Nanobody variants against coenzyme PQQ synthesis protein D

The starting design is a 115-residue nanobody modelled against coenzyme PQQ synthesis protein D from Bacillota. All structures and outcomes here come from computational prediction and assessment of the interface, and none is measured.

Target sequence: MKIKDGFLLKEIEGDCVVIPVGENLVDFNSMIVLNKTGMFLWKELGEDKSEEQLIEAVVNEYEDVDEETARRDVEEFVKILREKDLVV

Starting design: QLQLVESGGGLVQAGGSMRLSCAASRNVVIKGMGWHRQAPGKQRELVAKIGKLLSIYADSVKGRFTISRDNTKNTVYLQMNSLKVEDTAVYYCAAEYTYTSEPYWGQGTQVTVSS

Predicted structure:
């Protein structure tokens, strides 16, 4: 899976807002706010990644996060991205 | 059995503010909770959802509504500011409890915005 083209990130005070551009400016009717870990995963999905690859990326980036917690968080994140049709 | 209890709805004038609360009977706040609304003759639509890593707002409420949670009370709030007549709807709390894809719904609370 990979983030669709036509979205930019804008950092605001440690969080990040997903900004639609081009045709998504008209077609995308939601505002998404990401925290630091959400921004990390969004950037990882700049290239095609599986859920398992995302879980591994979280565990490797955040030494104090275990695999069960990372799996739960990644699964929730991916579910929301799919619900909003943000990934291919 | 998960139970969701909404509170805080009622009548408010346009331009006013209102805060909705949704208390969960189990610790589900960290699994994703949100608010949906259904206006008369319309389909139920997402208003806002709060998860561990992100929050989502419908474009129609951005900058006016804020979703938040109190980690100590299993409670999610929807702060609604600058209310418009078109915000009139039944507001439903929704929760996605661990490992399931099916949301649990509250009974709904009526919000009425008069001009």
């Amino acid at each position: 899976m990979k983030i669709k083209d036509g979205f930019l990130l804008k950092e605001i005070e440690g969080d990040c807002v997903v900004i639609p551009v081009g045709e998504n400016l008209v077609d995308f009717n939601s505002m998404i706010v990401l925290n630091k870990t959400g921004m990390f995963l969004w950037k990882e999905l700049g290239e095609d990644k599986s859920e398992e690859q995302l879980i591994e990326a979280v565990v490797n980036e955040y030494e104090d996060v275990d695999e069960e917690t990372a799996r739960r968080d990644v699964e929730e994140f991916v579910k929301i991205l799919r619900e909003k049709d943000l990934v291919v | 059995q998960l139970q969701l209890v909404e509170s805080g709805g009622g009548l408010v004038q346009a331009g006013g503010s209102m805060r909705l609360s949704c208390a969960a009977s189990r610790n589900v706040v960290i699994k994703g909770m949100g608010w949906h609304r259904q206006a008369p003759g319309k389909q139920r639509e997402l208003v806002a959802k709060i998860g561990k890593l992100l929050s989502i707002y419908a474009d129609s409420v951005k900058g006016r509504f804020t979703i938040s949670r109190d980690n100590t009370k299993n409670t999610v709030y929807l702060q609604m500011n600058s209310l418009k007549v078109e915000d009139t709807a039944v507001y439903y709390c929704a929760a996605e409890y661990t490992y399931t894809s099916e949301p649990y719904w509250g009974q709904g609370t009526q919000v009425t915005v008069s001009s």

Numbering is sequential along each chain and follows no antibody scheme. The binder lays CDR2 along a target strand, with L53, S55, Y57 and framework D59 making backbone hydrogen bonds to target N35, V33, M31 and N29, respectively. Binder L53, L54 and I56 cover a hydrophobic patch that includes target I32 and L34 on the strand and F77 and I80 on a helix. Binder K49, K52 and E96 form salt bridges with target E83, D73 and K79. Each mutant is compared with the best design so far, called the reference.

Mutant 1 is T100→N in CDR3, and its predicted binding is tighter than that of the start. Neither threonine nor asparagine holds a steady contact with the target, so the contacts do not explain the gain. N100 is carried forward.

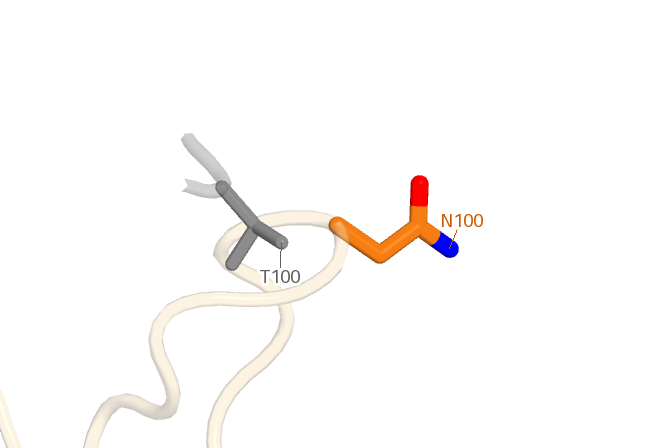
T100→N, with the old side chain gray and the new one orange; target residues, blue in the close-ups, are too distant to appear here. Only one of the repeated predictions is pictured each time, with dashes for its possible hydrogen bonds; the description keeps to bonds found in a majority of the models.

The predicted effect of L53→H in CDR2 is strongly detrimental. Leucine rests against target T37, D73 and F77, while the histidine mutant cannot be placed reliably on the target. A polar ring may be a poor replacement for an aliphatic side chain beside target F77. L53 stays.

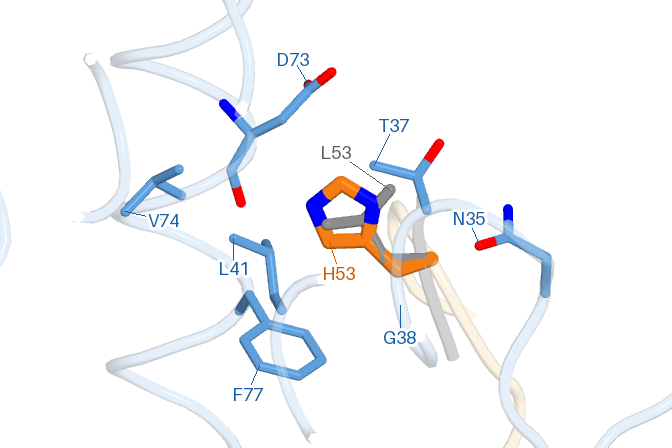
L53→H overlaid on the reference pose, with target N35, T37, D73 and F77.

With K52→G and S55→M, both in CDR2, the binder is expected to bind more tightly. Glycine gives up lysine's packing against target D73 but keeps the backbone hydrogen bonds to N35 and E76. Methionine retains the strand pairing with target V33 and adds side-chain contact with it, and binder I56 picks up target I32. The added hydrophobic contact plausibly helps, though neither mutation is tested alone. Both enter the reference.

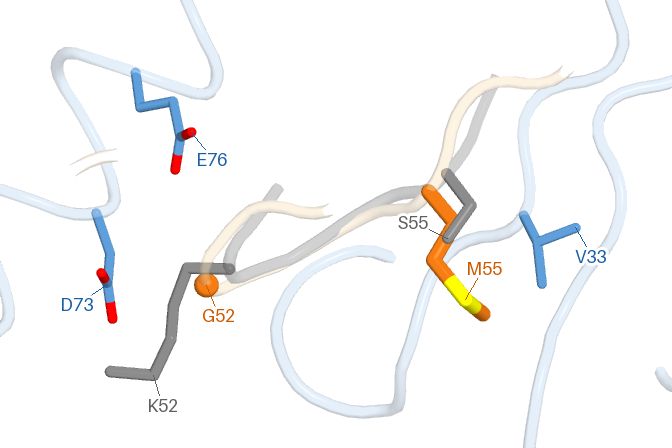
K52→G and S55→M, with target V33, D73 and E76.

Mutant 4 pairs G32→M in CDR1 with G52→K, and is predicted to bind more tightly than the reference. Methionine lies against target E76, which glycine only grazes. The returning lysine packs against target D73 and forms a salt bridge with it, while binder L54 loses contact with target I32. Fuller packing, charge pairing or both could account for the gain. M32 and K52 are carried forward.

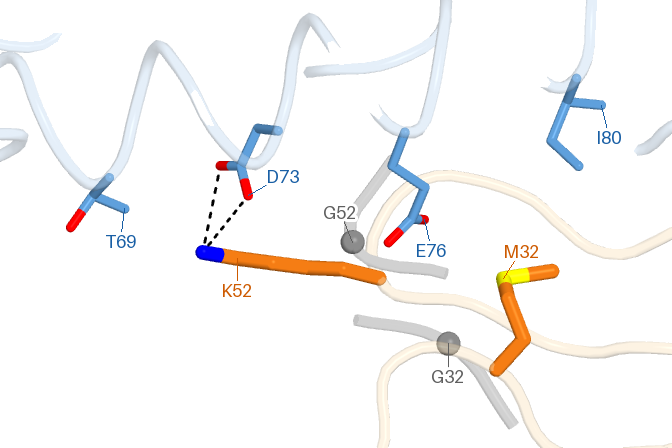
G32→M and G52→K, with target T69, D73, E76 and I80.

The computed effect of L53→Y on binding is strongly unfavorable. Tyrosine keeps leucine's contacts, reaches target G38 and hydrogen-bonds to D73, and binder K31 and L54 gain contacts with target E76 and I32. However, binder K52 loses its backbone bond to target E76, and binder I56 leaves target I80. The larger ring seems to fit only by displacing its neighbors. The reference keeps leucine.

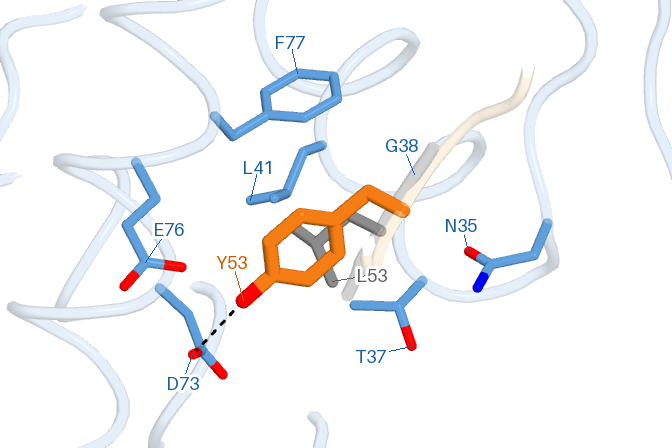
L53→Y, with target T37, G38, D73, E76 and F77.

With M32→W and M55→K, the binder is expected to bind less tightly. Tryptophan contacts target I80 in place of E76. Lysine keeps the backbone bond to target V33 but loses the side-chain packing, and binder D59 loses target S30. The cost cannot be divided between the two mutations, and neither is kept.

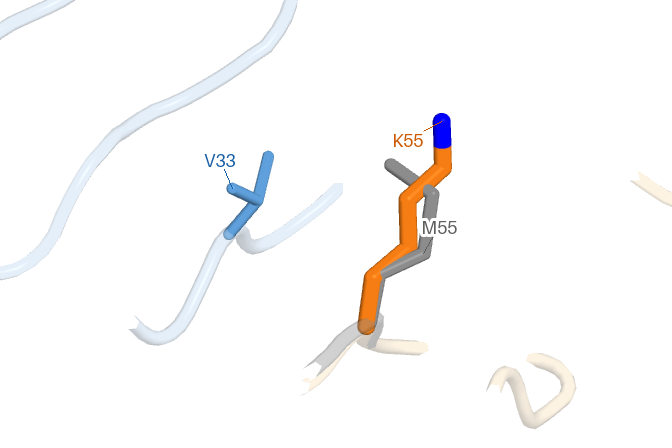
M55→K, with target V33.

Mutant 7 carries K52→P and M55→K, and its predicted binding is on par with the reference. Proline loses the salt bridge to target D73 and, lacking an amide hydrogen, the backbone bond to E76, but it packs against both residues. Binder K55 again gives up packing on target V33. These losses appear tolerable or offset in this combination. The reference is unchanged.

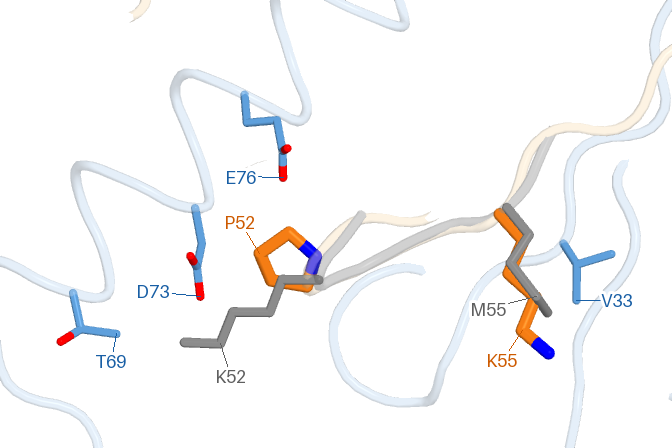
K52→P and M55→K, with target V33, T69, D73 and E76.

The modelled effect of E96→A in CDR3 is a large loss of binding. Glutamate only brushes target K79 in the reference, and alanine has no stable contact. Elsewhere, binder K52 loses its backbone bond to target E76, and binder I56 loses target I80. The direct contact hardly explains so large a drop, so glutamate may contribute through longer-range attraction or by supporting the binder's shape. E96 stays.

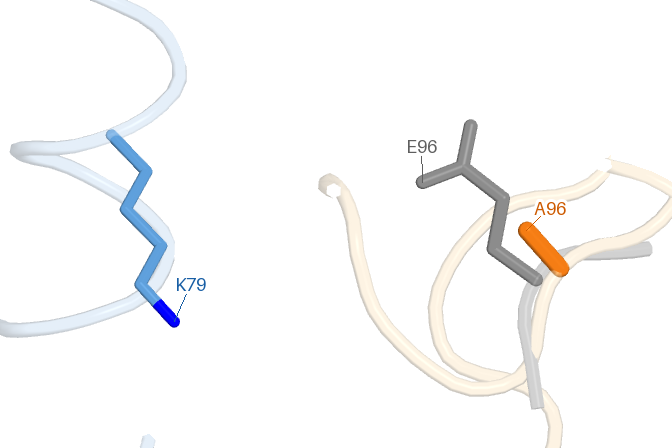
E96→A, with target K79.

With Y57→H in CDR2, the binder is expected to bind much less tightly. Histidine preserves the backbone bond and packing with target M31 but no longer reaches V33, and binder Y99 loses contact with target K79. The smaller, more polar ring probably covers this hydrophobic face of the strand less well. Tyrosine is retained.

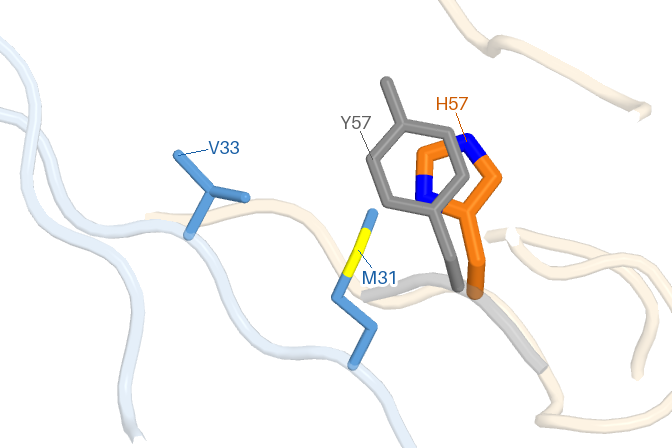
Y57→H, with target M31 and V33.

Mutant 10 combines L53→Y and L54→F, and its predicted binding is far looser than the reference. Both leucines contact target F77, and binder L54 also meets target L34 and I80. The mutant has no dependable pose, so crowding by two adjacent aromatic rings is only an inference. L53→Y already fares badly alone, which leaves the role of F54 unknown. Both leucines stay.

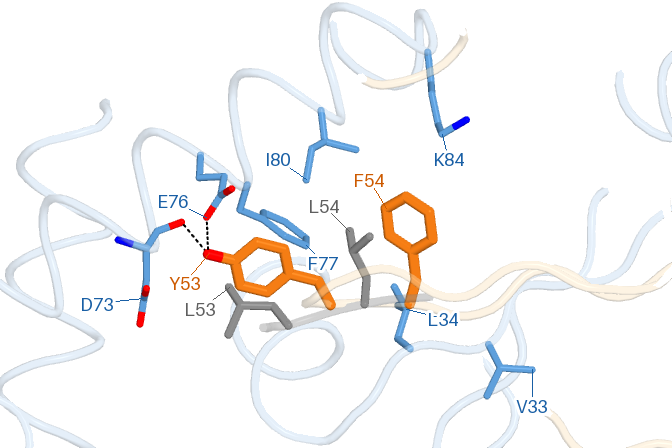
L53→Y and L54→F, with target L34, D73, F77 and I80.

The predicted effect of I56→V with Y57→T is strongly detrimental. In the reference, isoleucine lies against target I80 and K84, and tyrosine covers target M31 and V33. The mutant's placement is uncertain. Shortening both side chains may remove too much packing to hold CDR2 in position. Neither mutation is kept.

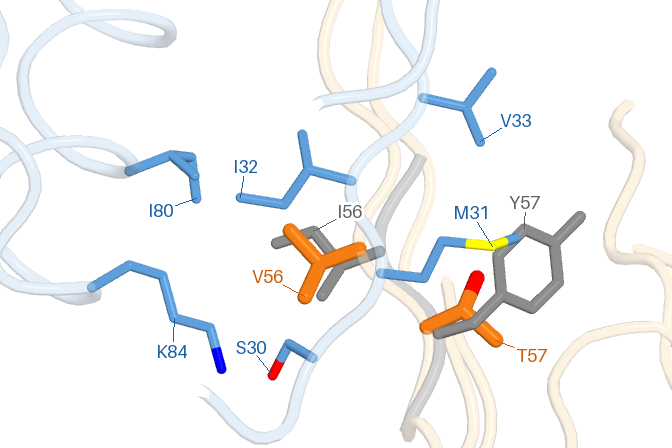
I56→V and Y57→T overlaid on the reference pose, with target M31, V33, I80 and K84.

With K31→Y in CDR1 and K52→P, the binder is expected to bind much less tightly. Tyrosine removes a positive charge near target R72 and just grazes E76. Proline again packs against target D73 and E76 while losing the salt bridge and one backbone bond. Binder L54 gains target I32, but binder D59 and Y99 lose target S30 and K79. Proline is tolerated in mutant 7, so this pair alone does not identify the cause. The reference stands.

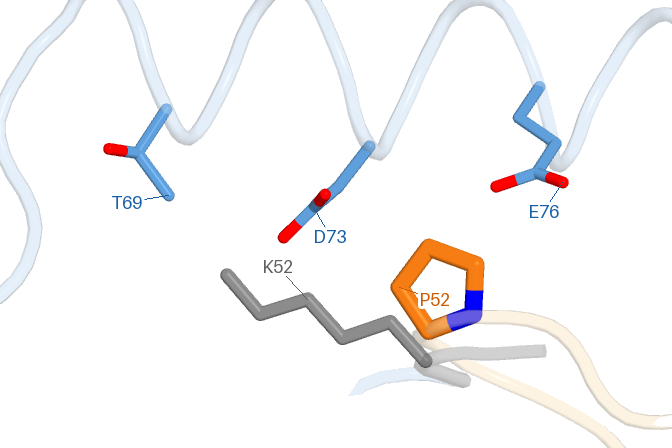
K52→P, with target T69, D73 and E76.

Mutant 13 carries M32→W and K52→Y, and its modelled binding is far looser. The residues replaced supply packing against target E76 and the salt bridge to D73, and no reliable pose emerges to show new contacts. Two bulky rings may be too much for this face of the helix. Both mutations are dropped.

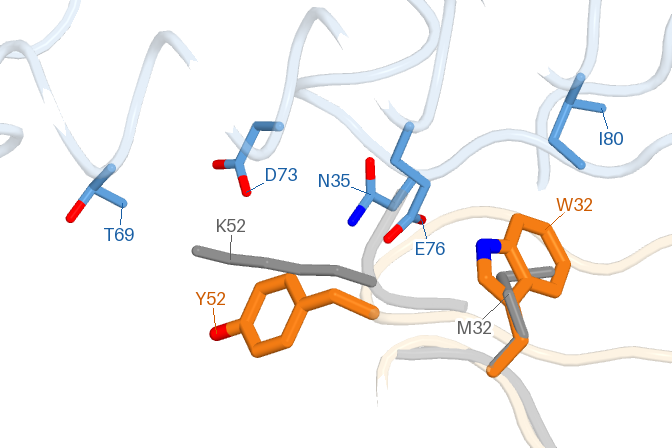
M32→W and K52→Y overlaid on the reference pose, with target N35, D73, E76 and I80.

The computed effect of L53→H with I56→V is strongly unfavorable. Histidine keeps the backbone bond to target N35, hydrogen-bonds to T37 and contacts G38, L41, D73 and F77. Valine makes only glancing contacts where isoleucine packs against target I80 and K84, and binder D59 loses target S30. Given mutant 2, histidine could explain the loss by itself, although weaker packing by valine may add to it. L53 and I56 stay.

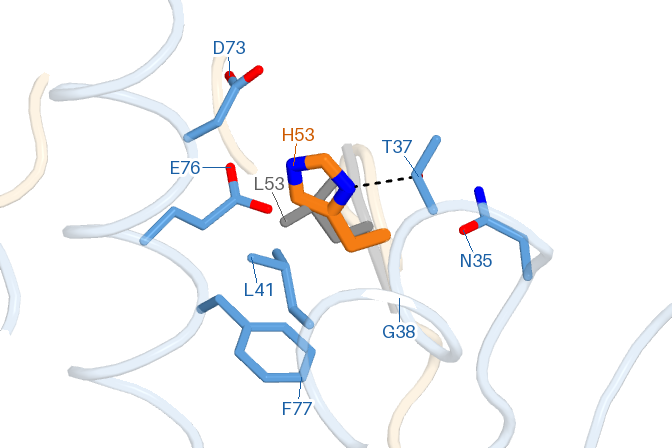
L53→H, with target T37, G38, L41, D73 and F77.

With M32→R, the binder is expected to bind much less tightly. Methionine's neighbor, target E76, is acidic, yet arginine yields no trustworthy pose and thus no evidence of a salt bridge. With target I80 also nearby, the site may prefer a flexible nonpolar chain to a charged one. M32 stays.

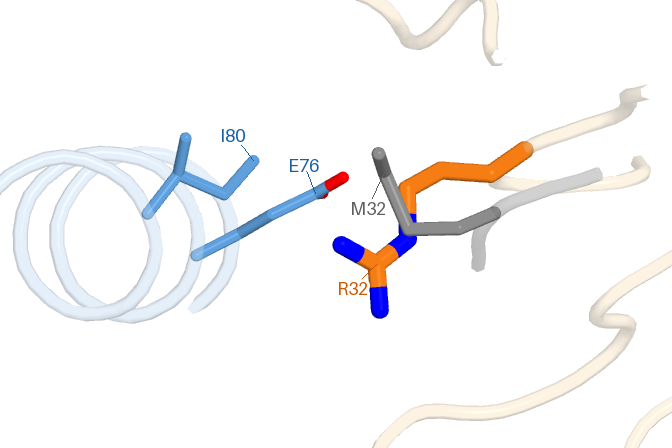
M32→R, with target E76 and I80.

Mutant 16 is K31→Y alone, and its predicted binding is tighter than the reference. Tyrosine has no lasting target contact, but the lysine charge beside target R72 is gone. Binder I30 now packs against that arginine, and binder T98 gains a backbone hydrogen bond to target K79. Relief of repulsion probably lets the loops settle against the helix. The comparison also points to K52→P as the liability in mutant 12, at least alongside this tyrosine. Y31 is carried forward.

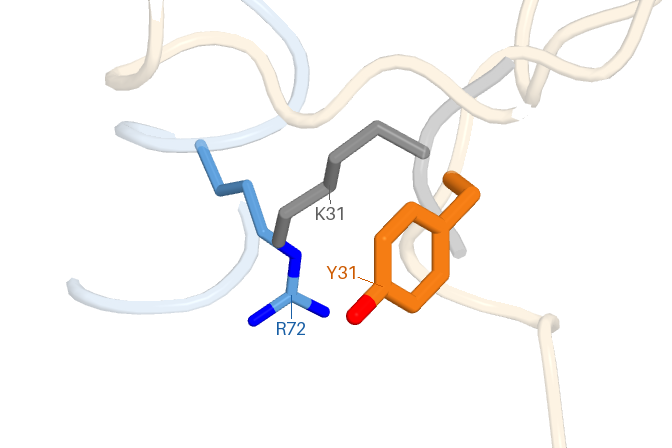
K31→Y, with target R72.

The predicted effect of T98→Y in CDR3 is detrimental. Threonine contacts target E75 and makes the backbone bond to K79. Tyrosine spreads over target R72, E75 and E76 and hydrogen-bonds to E75, while binder E96 gains a salt bridge with target K79. The backbone bond is lost, however, and the loop position it supports may matter more than the added contacts. T98 stays.

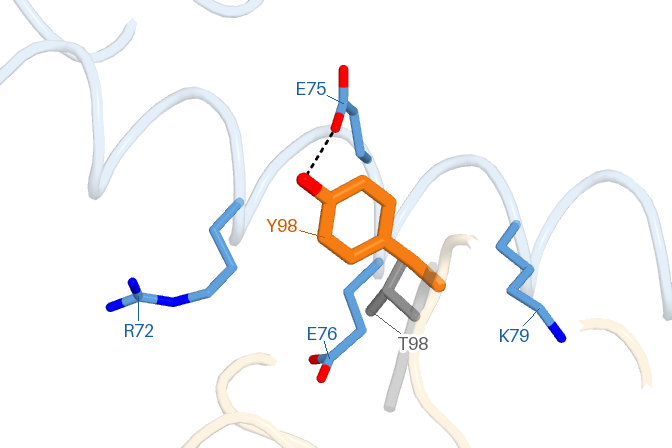
T98→Y, with target R72, E75, E76 and K79.

With Y57→I and T98→R, the binder is expected to bind much less tightly. Isoleucine keeps the backbone bond and packing with target M31, tyrosine's only partner in the current reference. Arginine forms a salt bridge with target E75, but brings its charge against target R72 and loses the backbone bond to K79. Renewed repulsion, the lost bond and the missing aromatic ring could each contribute. Neither mutation is kept.

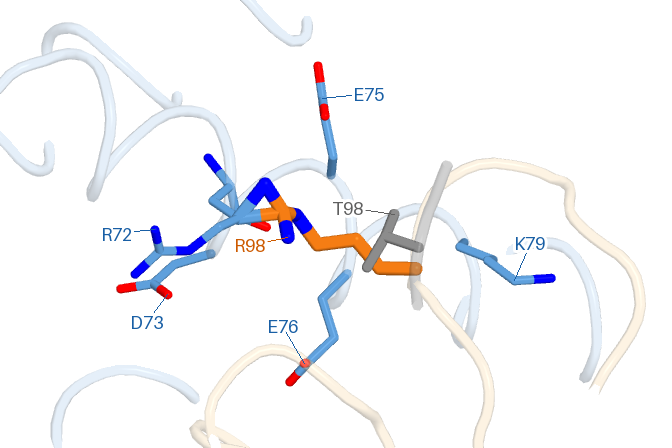
T98→R, with target R72, E75 and K79.

Mutant 19 is L54→M, and its predicted binding is looser than the reference. Methionine meets the same target residues as leucine, namely L34, F77 and I80. At target K79, binder E96 gains a salt bridge while binder T98 loses its backbone bond. The local contacts do not explain the drop, though branched leucine may seat the binder more precisely. L54 stays.

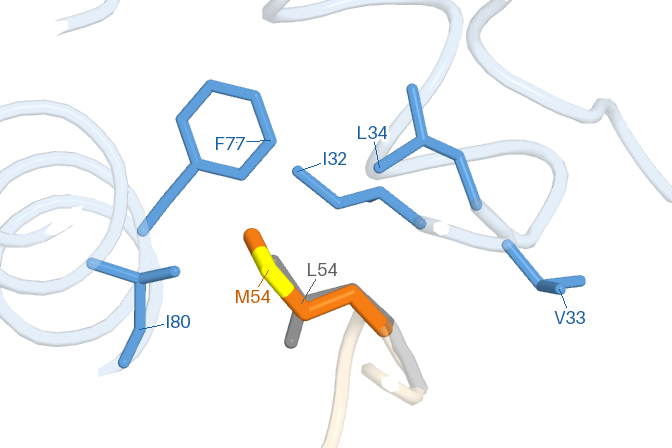
L54→M, with target I32, L34, F77 and I80.

The best design of the series is mutant 16, which differs from the start by K31→Y, G32→M, S55→M and T100→N. It is predicted to bind far more tightly than the start, and its interface is modelled with confidence.

Final design: QLQLVESGGGLVQAGGSMRLSCAASRNVVIYMMGWHRQAPGKQRELVAKIGKLLMIYADSVKGRFTISRDNTKNTVYLQMNSLKVEDTAVYYCAAEYTYNSEPYWGQGTQVTVSS

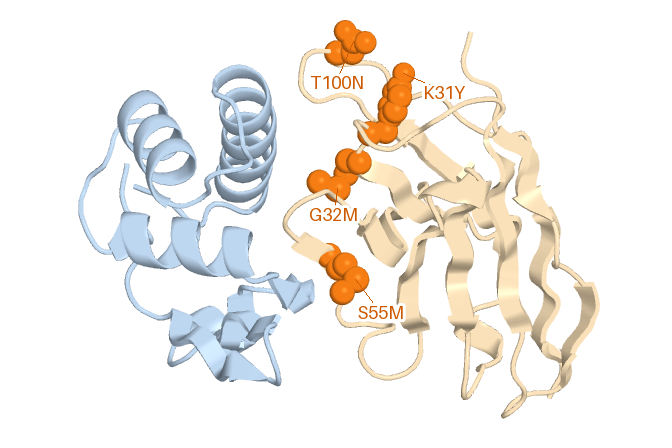
The whole final complex, with the target pale blue, the binder pale orange and the side chains that differ from the start as orange spheres.

The predictions favor a binder whose CDR2 pairs with the target strand and fills the adjoining hydrophobic patch with aliphatic side chains. That means leucines at binder 53 and 54 against target F77, and isoleucine at 56 against target I80 and K84. On the strand, they favor tyrosine at binder 57 over target M31 and methionine at 55 over target V33. The evidence for positions 55 and 56 comes only from paired mutations.

Along the charged helix, the predictions favor methionine at binder 32 against target E76 and I80, glutamate at binder 96, and threonine at binder 98 with its backbone bond to target K79. Lysine at binder 52 suits target D73, although some combinations do without it. An uncharged tyrosine is preferred to lysine at binder 31, and asparagine at 100 helps for no visible reason. The changes to avoid are rings at binder 53, smaller side chains at 57, arginine at 32, alanine at 96 and positive charge near target R72. Extra side-chain contacts tend to bring no predicted benefit when they cost the backbone bonds to target E76 or K79.